# Substitutions in a minibinder against a Streptomyces Fic family toxin

The target is the toxin component of a Fic family toxin-antitoxin system from Streptomyces.

Target sequence: MDLHIDVPWILQVAEVAGAADPAPDDYGIPVAAVACHRAELLETPVYEGPYARAAALVHILGRCRWLERSNMAVAAATGVMYLEASGIPVKPTREDAVALRDMLRDPACTTARLATLLQTWPRST

Starting binder sequence: MEEEEEEEEEEEEEKEELMEEALEEYIKEKEKARKAVRELLKFLEERKKNGENGGESEKKIEELVREIENLLLKLNIIVWFALFWDFFEVFQ

Predicted complex (target, then binder):
């Protein structure tokens, strides 16, 4: 299913996942994340599938500071909740969180690399 | 005495496992409710396309349904964050 979220959706994630309900410094960043994840070029989606769209959201929200604190936590929560809402239950581990954090800090981080990482989060038990 | 402490630790782990199972069932039931709300909204939109729009009353119902969906989203985030705290702690 193609799920498209909006700015209020991201703000609710930030309210819950952000430490001490951090105030936004730049509302343009969640606006850009929303526009990015639903982007089309010549009527063709730039990000096909829930992992690519989640990565588009996580990339912007986790690398462009827009909250006074907890930017990476909110980015990670957005990715998890987007995958869940897209019908992909995930059980990410602490090691998965460390890998995501390190990738977001890497200047070479791309949405494609993030999408590949997110694809490892659904696990057989 | 040491055996009693070991039994208390095992009992506490069992309670935590039961609490996690109950929380997962809560999430499943909440998701069923969320799906029901979305089906109602879809029904209202189809009625609107067919010219059966009730005007201001229909708009108010659509707004209330949207607010309920937002509330369910917020509750889902809260519960998920509590369930996977070890993951989110890395980013604190």
């Amino acid at each position: 299913m193609d799920l498209h979220i909006d700015v209020p959706w991201i703000l609710q994630v930030a309210e819950v996942a952000g430490a001490a309900d951090p105030a936004p410094d730049d509302y343009g960043i969640p606006v850009a994340a929303v526009a990015c994840h639903r982007a089309e070029l010549l009527e063709t989606p730039v990000y096909e599938g829930p992992y690519a769209r989640a990565a588009a959201l996580v990339h912007i929200l986790g690398r462009c500071r827009w909250l006074e604190r907890s930017n990476m936590a909110v980015a990670a929560a957005t990715g998890v909740m987007y995958l869940e809402a897209s019908g992909i239950p995930v059980k990410p581990t602490r090691e998965d969180a460390v890998a995501l954090r390190d990738m977001l800090r890497d200047p070479a981080c791309t949405t494609a690399r993030l999408a590949t990482l997110l694809q490892t989060w659904p696990r057989s038990t | 005495m040491e055996e009693e402490e070991e039994e208390e630790e095992e009992e506490e782990e069992e309670k935590e496992e039961l609490m996690e199972e109950a929380l997962e069932e809560y999430i499943k039931e909440k998701e069923k409710a969320r799906k029901a709300v979305r089906e109602l909204l879809k029904f209202l939109e189809e009625r609107k396309k067919n010219g059966e729009n009730g005007g201001e009353s229909e708009k108010k119902i659509e707004e209330l349904v949207r607010e309920i969906e937002n509330l369910l989203l917020k509750l889902n985030i809260i519960v998920w964050f509590a369930l996977f705290w070890d993951f989110f702690e890395v980013f604190q």

All structures and outcomes here are computed from models of the binding interface; none is measured.

## Valine 90 to isoleucine and phenylalanine 91 to aspartate

With Ile90 and Asp91 at the end of the binder's second helix, the variant ranks far worse than the starting design. Originally, Val90 lies against target Arg94, Ala97, Val98 and Arg101, while Phe91 occupies a largely nonpolar patch around Met72, Ala73, Ala76 and Leu100. The variant cannot be placed reliably. Burying a carboxylate there is probably costly, though the isoleucine may contribute.

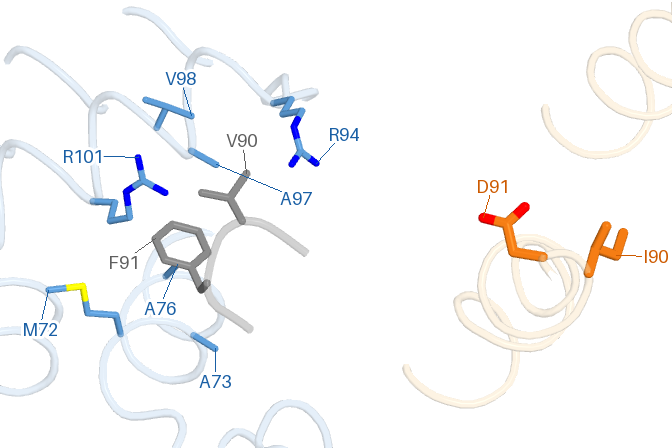
Valine 90 to isoleucine and phenylalanine 91 to aspartate, laid onto the earlier pose near target Met72, Ala97 and Arg101, with old side chains gray, new ones orange and target residues blue. Here and below, any dashes link polar atoms that lie close in one sampled model; only those that persist from model to model count as bonds in the text.

## Leucine 73 to proline and phenylalanine 84 to asparagine

Placing Pro73 and Asn84 in the same binder helix lowers predicted affinity. Leu73 normally rests on target Trp9 and Gln12, and Phe84 on Lys91; the variant's binding mode is uncertain. Proline, which lacks a backbone NH and disrupts helices, is the likelier cause.

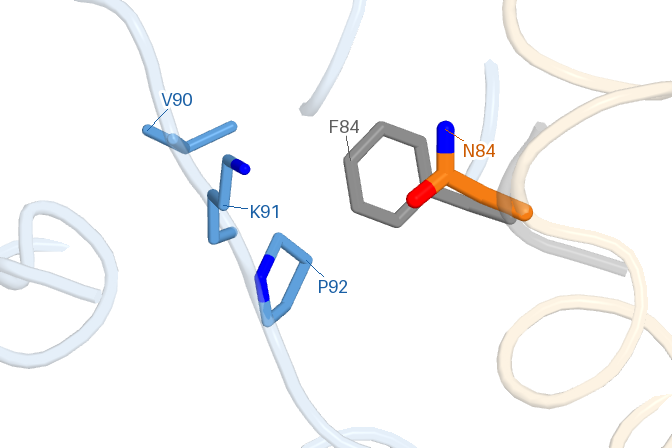
Phenylalanine 84 to asparagine, beside target Val90, Lys91 and Pro92.

## Leucine 73 to serine and phenylalanine 91 to valine

The binder with Ser73 and Val91 is predicted to bind more weakly, and its pose is unreliable. Both substitutions remove nonpolar bulk, one beside target Trp9 and the other beside Met72 and Leu100, so either could be responsible.

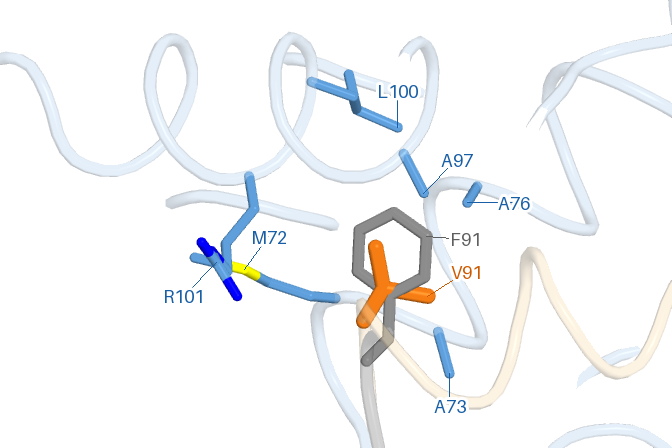
Phenylalanine 91 to valine, with target Met72, Ala73, Ala76 and Leu100.

## Asparagine 70 to serine and phenylalanine 87 to valine

Ser70 and Val87 leave the binder's rank about unchanged. Asn70 only grazes target Gln12, whereas serine hydrogen-bonds to it. Val87 touches just Pro92 and Thr93, giving up the ring's contacts with Ala76, Val80, Asp96, Ala97 and Trp121, and binder Ile78 leaves target Val16. The polar gain may offset the lost packing. The starting sequence remains the working design.

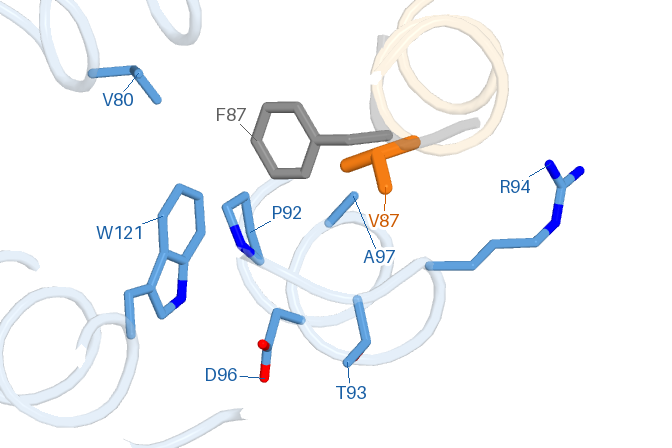
Phenylalanine 87 to valine, among target Pro92, Thr93, Ala97 and Trp121.

## Isoleucine 77 to valine and valine 90 to serine

Predicted affinity falls sharply with Val77 and Ser90 in the binder. Ile77 had met target Gln12, Val13, Val16 and Met81, but no dependable complex emerges now. Valine removes just one carbon, while serine puts a hydroxyl where target Ala97 and Val98 had a nonpolar partner, plausibly the greater disturbance.

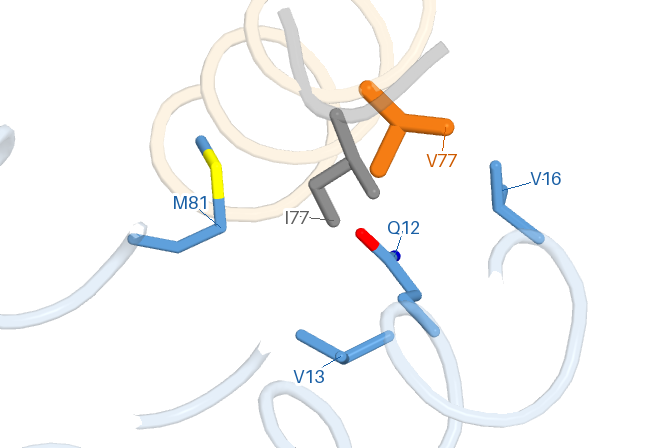
Isoleucine 77 to valine, laid onto the earlier pose near target Val13, Val16 and Met81.

## Phenylalanine 87 to tryptophan and phenylalanine 91 to isoleucine

Exchanging these binder rings for Trp87 and Ile91 gives a variant that ranks worse, with no trustworthy pose. The phenylalanines share target Ala76 and Ala97. Both replacements are hydrophobic, so shape may be the problem: tryptophan needs more room, and isoleucine lacks the ring's reach.

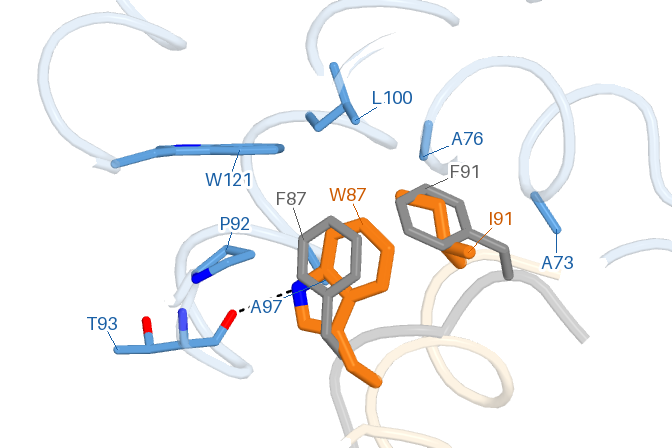
Phenylalanine 87 to tryptophan and phenylalanine 91 to isoleucine, near target Ala76, Ala97, Leu100 and Trp121.

## Tryptophan 80 to leucine and phenylalanine 81 to isoleucine

With Leu80 and Ile81 in its second helix, the binder is predicted to bind more tightly. Leu80 keeps target Met81 and Glu84 but releases Val80, Val90 and Pro92. Ile81 retains Ala17 and adds Val16. Elsewhere, binder Asn70 gains a backbone hydrogen bond with target Gln12, Phe87 reaches Thr93, and Phe88 reaches Val80. Smaller side chains may let the helix seat better, though neither substitution can be credited alone. This becomes the working design.

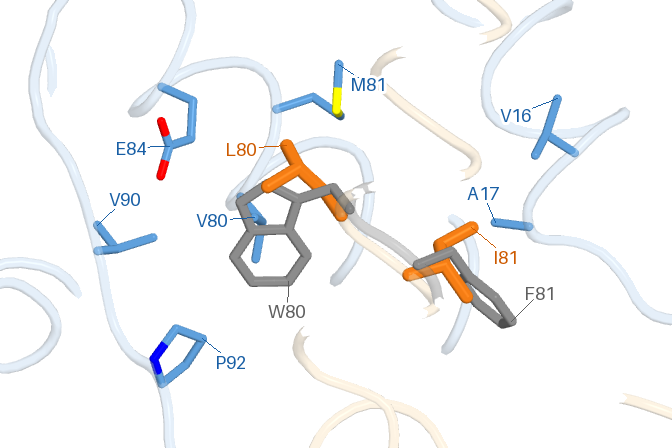
Tryptophan 80 to leucine and phenylalanine 81 to isoleucine, facing target Val16, Ala17, Met81 and Glu84.

## Asparagine 70 to threonine and phenylalanine 88 to isoleucine

Introducing Thr70 and Ile88 makes the binder rank worse than the new working design. Threonine preserves the backbone hydrogen bond with target Gln12. Phe88, however, spans target Ala76, Ala77 and Val80, and isoleucine reaches only Ala77. That lost coverage is the likely cost, despite new contacts from binder Phe84 and Asp86.

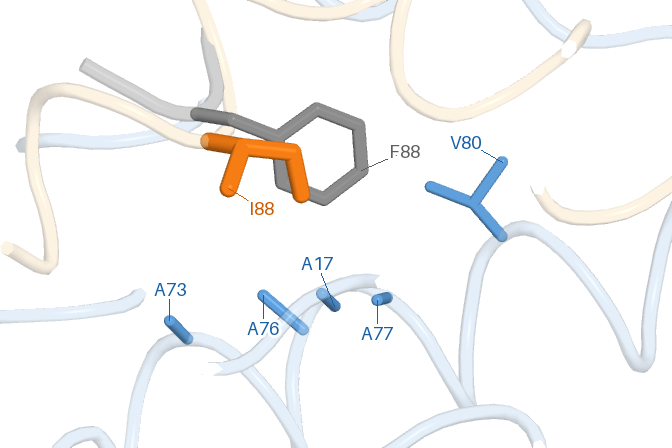
Phenylalanine 88 to isoleucine, over target Ala76, Ala77 and Val80.

## Leucine 73 to lysine and phenylalanine 84 to valine

The variant carrying Lys73 and Val84 is expected to be a weaker binder. Lysine keeps target Gln12 but loses Trp9, and valine only brushes Lys91 and Pro92, where the ring had rested. Binder Ile78 also loses target Val16. Nonpolar packing thins in several places, which could explain the decline.

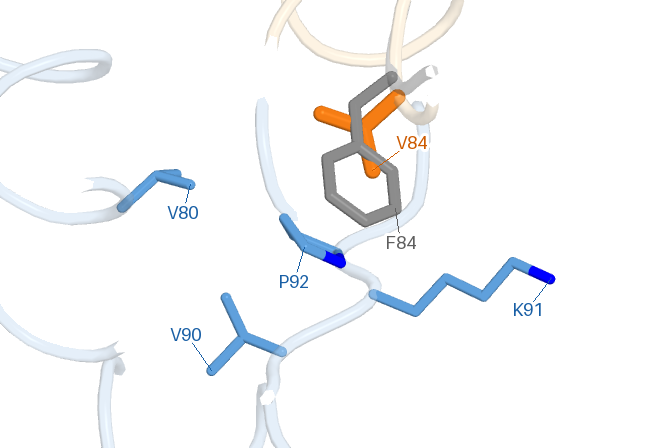
Phenylalanine 84 to valine, near target Val90, Lys91 and Pro92.

## Asparagine 70 to glutamine and aspartate 86 to tyrosine

Gln70 and Tyr86 in the binder make little difference to predicted affinity. Glutamine forfeits the backbone hydrogen bond with target Gln12. Asp86 was only just in reach of target Arg94, whereas tyrosine lies against Thr93, which binder Phe87 relinquishes. Binder Glu20 gains a salt bridge to target Lys91. These exchanges apparently balance, and neither substitution is kept.

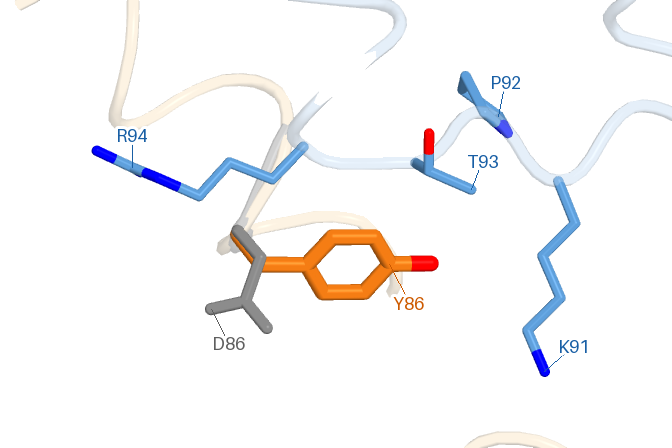
Aspartate 86 to tyrosine, beside target Thr93 and Arg94.

## Leucine 73 to phenylalanine and phenylalanine 87 to methionine

With Phe73 and Met87, the binder ranks far worse, and its placement becomes doubtful. A rigid ring may fit poorly against target Trp9, and flexible methionine may be a poor replacement between Pro92, Ala97 and Trp121. Since valine was tolerated at 87 in another pairing, loss of that ring is not a sufficient explanation.

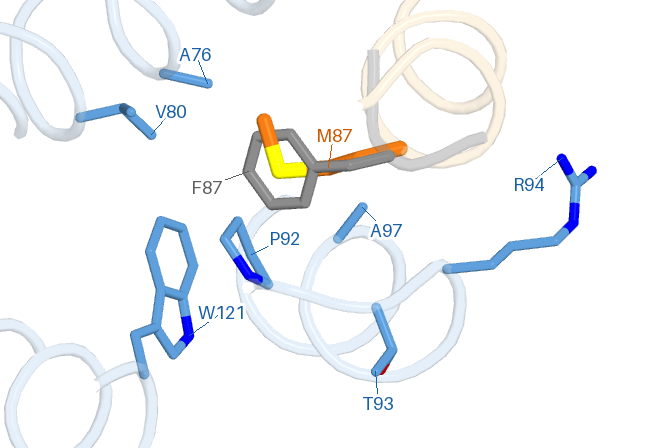
Phenylalanine 87 to methionine, among target Ala76, Pro92, Ala97 and Trp121.

## Lysine 74 to threonine and aspartate 86 to tyrosine

Predicted affinity is lower when binder Thr74 accompanies Tyr86. Threonine still touches target Val16 but trades the lysine's salt bridge with Glu15 for a hydrogen bond to Gln12. Tyr86 now leans on Arg94, while binder Ile77, Leu80 and Ile81 each shed contacts. The tyrosine's earlier neutral result points toward the lost lysine as the cause.

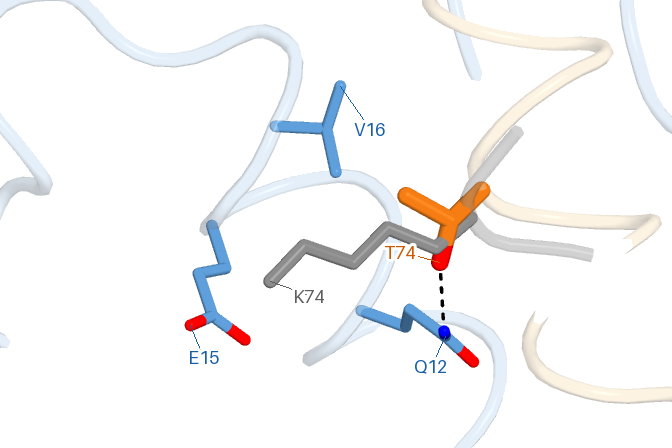
Lysine 74 to threonine, with target Gln12, Glu15 and Val16.

## Asparagine 70 to lysine and isoleucine 77 to valine

The binder with Lys70 and Val77 ranks about level with the working design, which stays in place. Lysine keeps the backbone hydrogen bond with target Gln12 and also lies along that residue. Valine loses Gln12 but holds Val13, Val16 and Met81. Its tolerance here suggests that Ser90 drove the earlier large drop, although the backgrounds differ.

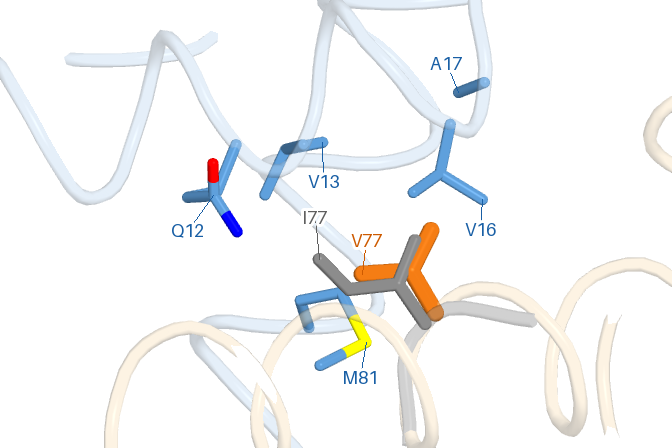
Isoleucine 77 to valine, facing target Gln12, Val13, Val16 and Met81.

## Aspartate 86 to tyrosine and glutamate 89 to alanine

Combining Tyr86 with Ala89 gives a binder predicted to bind far more weakly, with no convincing docked arrangement. Alanine cannot make Glu89's salt bridge to target Arg94, and tyrosine removes the other nearby carboxylate. Tyr86 was tolerated in one variant that kept Glu89, so the arginine probably needs an acidic partner.

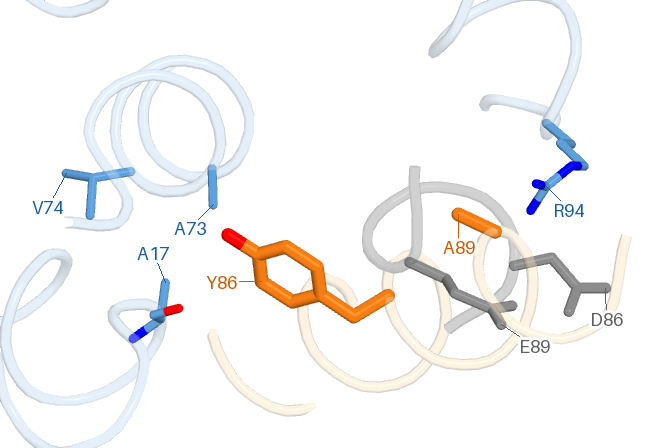
Aspartate 86 to tyrosine and glutamate 89 to alanine, laid onto the earlier pose, with target Ala17, Ala73, Val74 and Arg94.

## Isoleucine 78 to valine and leucine 80 to asparagine

Val78 and Asn80 leave the binder's predicted affinity essentially where it was. Valine withdraws to the edge of target Val16, while asparagine stays against Met81 and hydrogen-bonds to Glu84. That bond may compensate for binder Asn70 losing its bond with target Gln12 and Phe88 losing Ala76. The working design is unchanged.

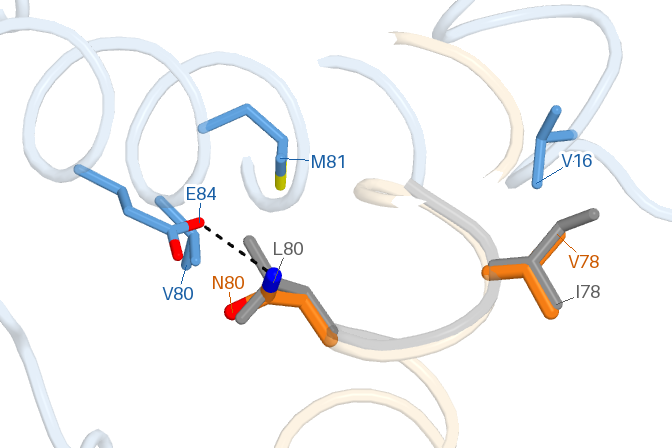
Isoleucine 78 to valine and leucine 80 to asparagine, near target Val16, Met81 and Glu84.

## Leucine 73 to glycine and phenylalanine 87 to histidine

The variant with Gly73 and His87 is expected to be a much weaker binder, and the model cannot settle on its position. Glycine leaves no side chain for target Trp9 and tends to loosen helices. Histidine brings polar atoms into the mostly nonpolar site around Ala76 and Trp121. Either could do the damage.

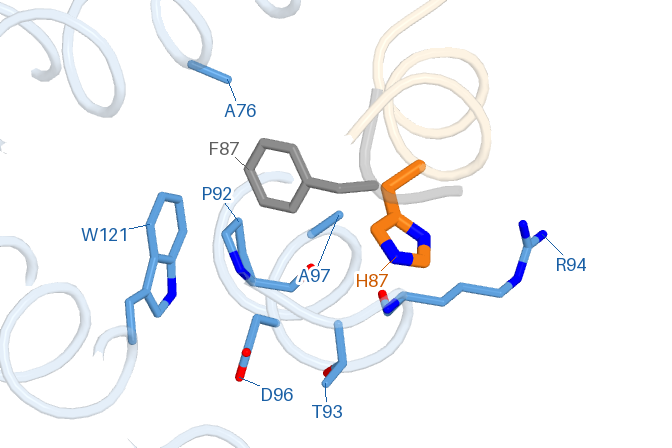
Phenylalanine 87 to histidine, among target Ala76, Pro92, Asp96 and Trp121.

## Asparagine 70 to tyrosine and phenylalanine 84 to asparagine

Tyr70 and Asn84 raise the binder's predicted affinity. Tyrosine keeps the backbone hydrogen bond with target Gln12, lays its ring against Pro8 and Gln12, and hydrogen-bonds to Asp6. Asn84 retains only marginal contact with Lys91 and Pro92, and binder Leu73 loses target Gln12. The tyrosine's reach is the likely benefit, since the serine, threonine, glutamine and lysine tried here engaged only Gln12. Both substitutions enter the working design.

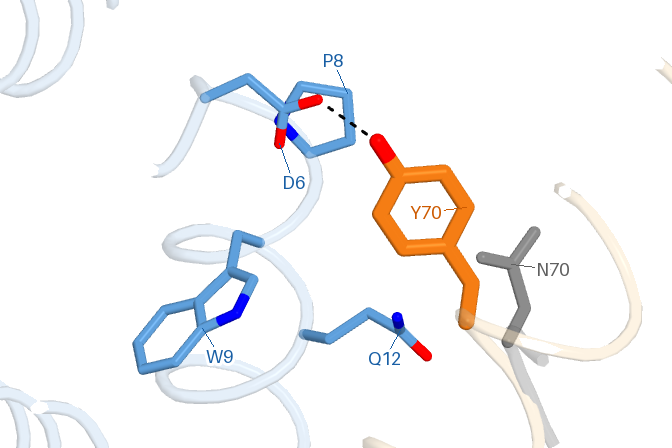
Asparagine 70 to tyrosine, with target Asp6, Pro8, Trp9 and Gln12.

## Glutamate 25 to tyrosine and isoleucine 77 to alanine

With Tyr25 in the binder's first helix and Ala77 in its second, the variant ranks better. Tyrosine covers target Val16, which the glutamate scarcely reached. Alanine gives up Gln12 and Val13 but keeps Val16 and Met81. Binder Tyr70 gains target Trp9 while losing its backbone bond with Gln12; Leu73 regains Gln12, and Phe87 loses Val80. The added ring and a resettling of the helix may outweigh these losses and a new like-charge approach between binder Glu29 and target Glu15. Both substitutions are carried forward.

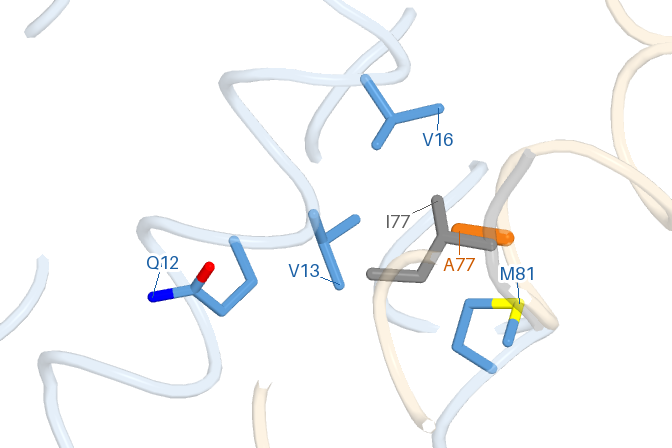
Isoleucine 77 to alanine, facing target Gln12, Val13, Val16 and Met81.

## Isoleucine 78 to threonine and leucine 80 to phenylalanine

The binder bearing Thr78 and Phe80 is predicted to bind more weakly. Threonine all but leaves target Val16. Phenylalanine adds target Val80 and Val90 to Met81 and Glu84, but binder Phe88 loses target Ala76 and Val80. As perhaps with the original tryptophan, a ring at 80 may keep Phe88 from seating fully, although the threonine could share the cost.

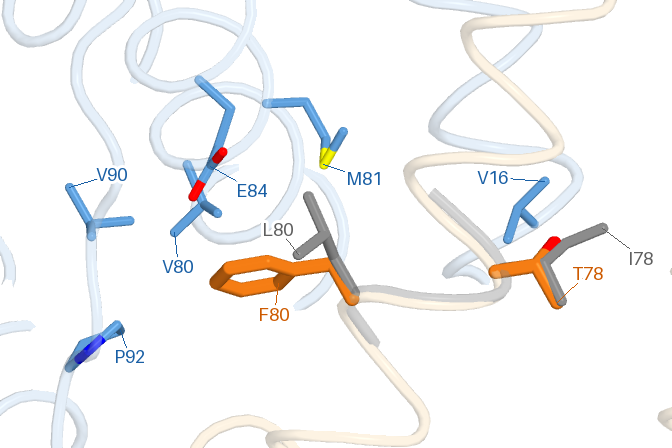
Isoleucine 78 to threonine and leucine 80 to phenylalanine, near target Val16, Val80, Met81 and Val90.

## The resulting design and what the target favors

The best design overall carries Tyr25, Tyr70, Ala77, Leu80, Ile81 and Asn84. It ranks far better than the start and has a confidently predicted interface, in which binder Asn84 hydrogen-bonds to target Lys91.

Final binder sequence: MEEEEEEEEEEEEEKEELMEEALEYYIKEKEKARKAVRELLKFLEERKKNGENGGESEKKIEELVREIEYLLLKLNAIVLIALNWDFFEVFQ

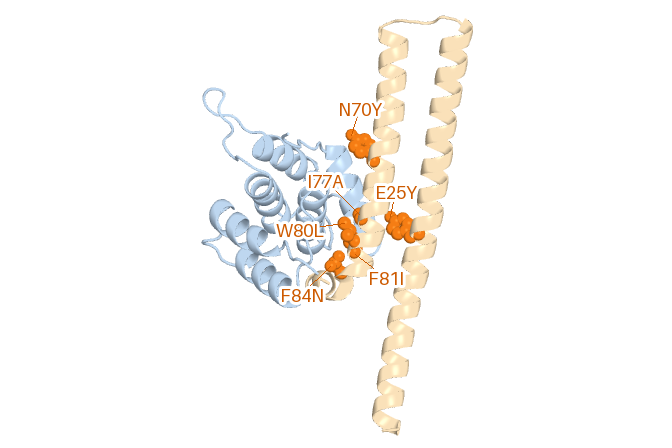
The final complex, with the target pale blue, the binder pale orange and side chains that differ from the start as orange spheres.

The predictions favor a binder helix held by nonpolar contacts at both ends of its binding face. At one end, binder Leu73 and Tyr70 cover target Trp9, with the tyrosine also reaching Asp6. At the other, binder Phe87, Phe88, Val90 and Phe91 cover the surface around target Ala76, Ala77 and Ala97. Every variant replacing Leu73, Phe88, Val90 or Phe91 ranks lower, though always alongside a second substitution.

Between those ends, the models prefer modest side chains, with binder Ala77, Leu80 and Ile81, and nonpolar cover for target Val16 from Tyr25 and Ile78. Binder positions 80 and 84 can accept asparagine. The salt bridges from binder Lys74 to target Glu15 and from binder Glu89 to target Arg94 appear worth keeping. The predictions argue against proline or glycine at binder position 73, aromatic bulk at 80, polar or charged residues at 87, 90 and 91, and leaving target Arg94 without an acidic partner.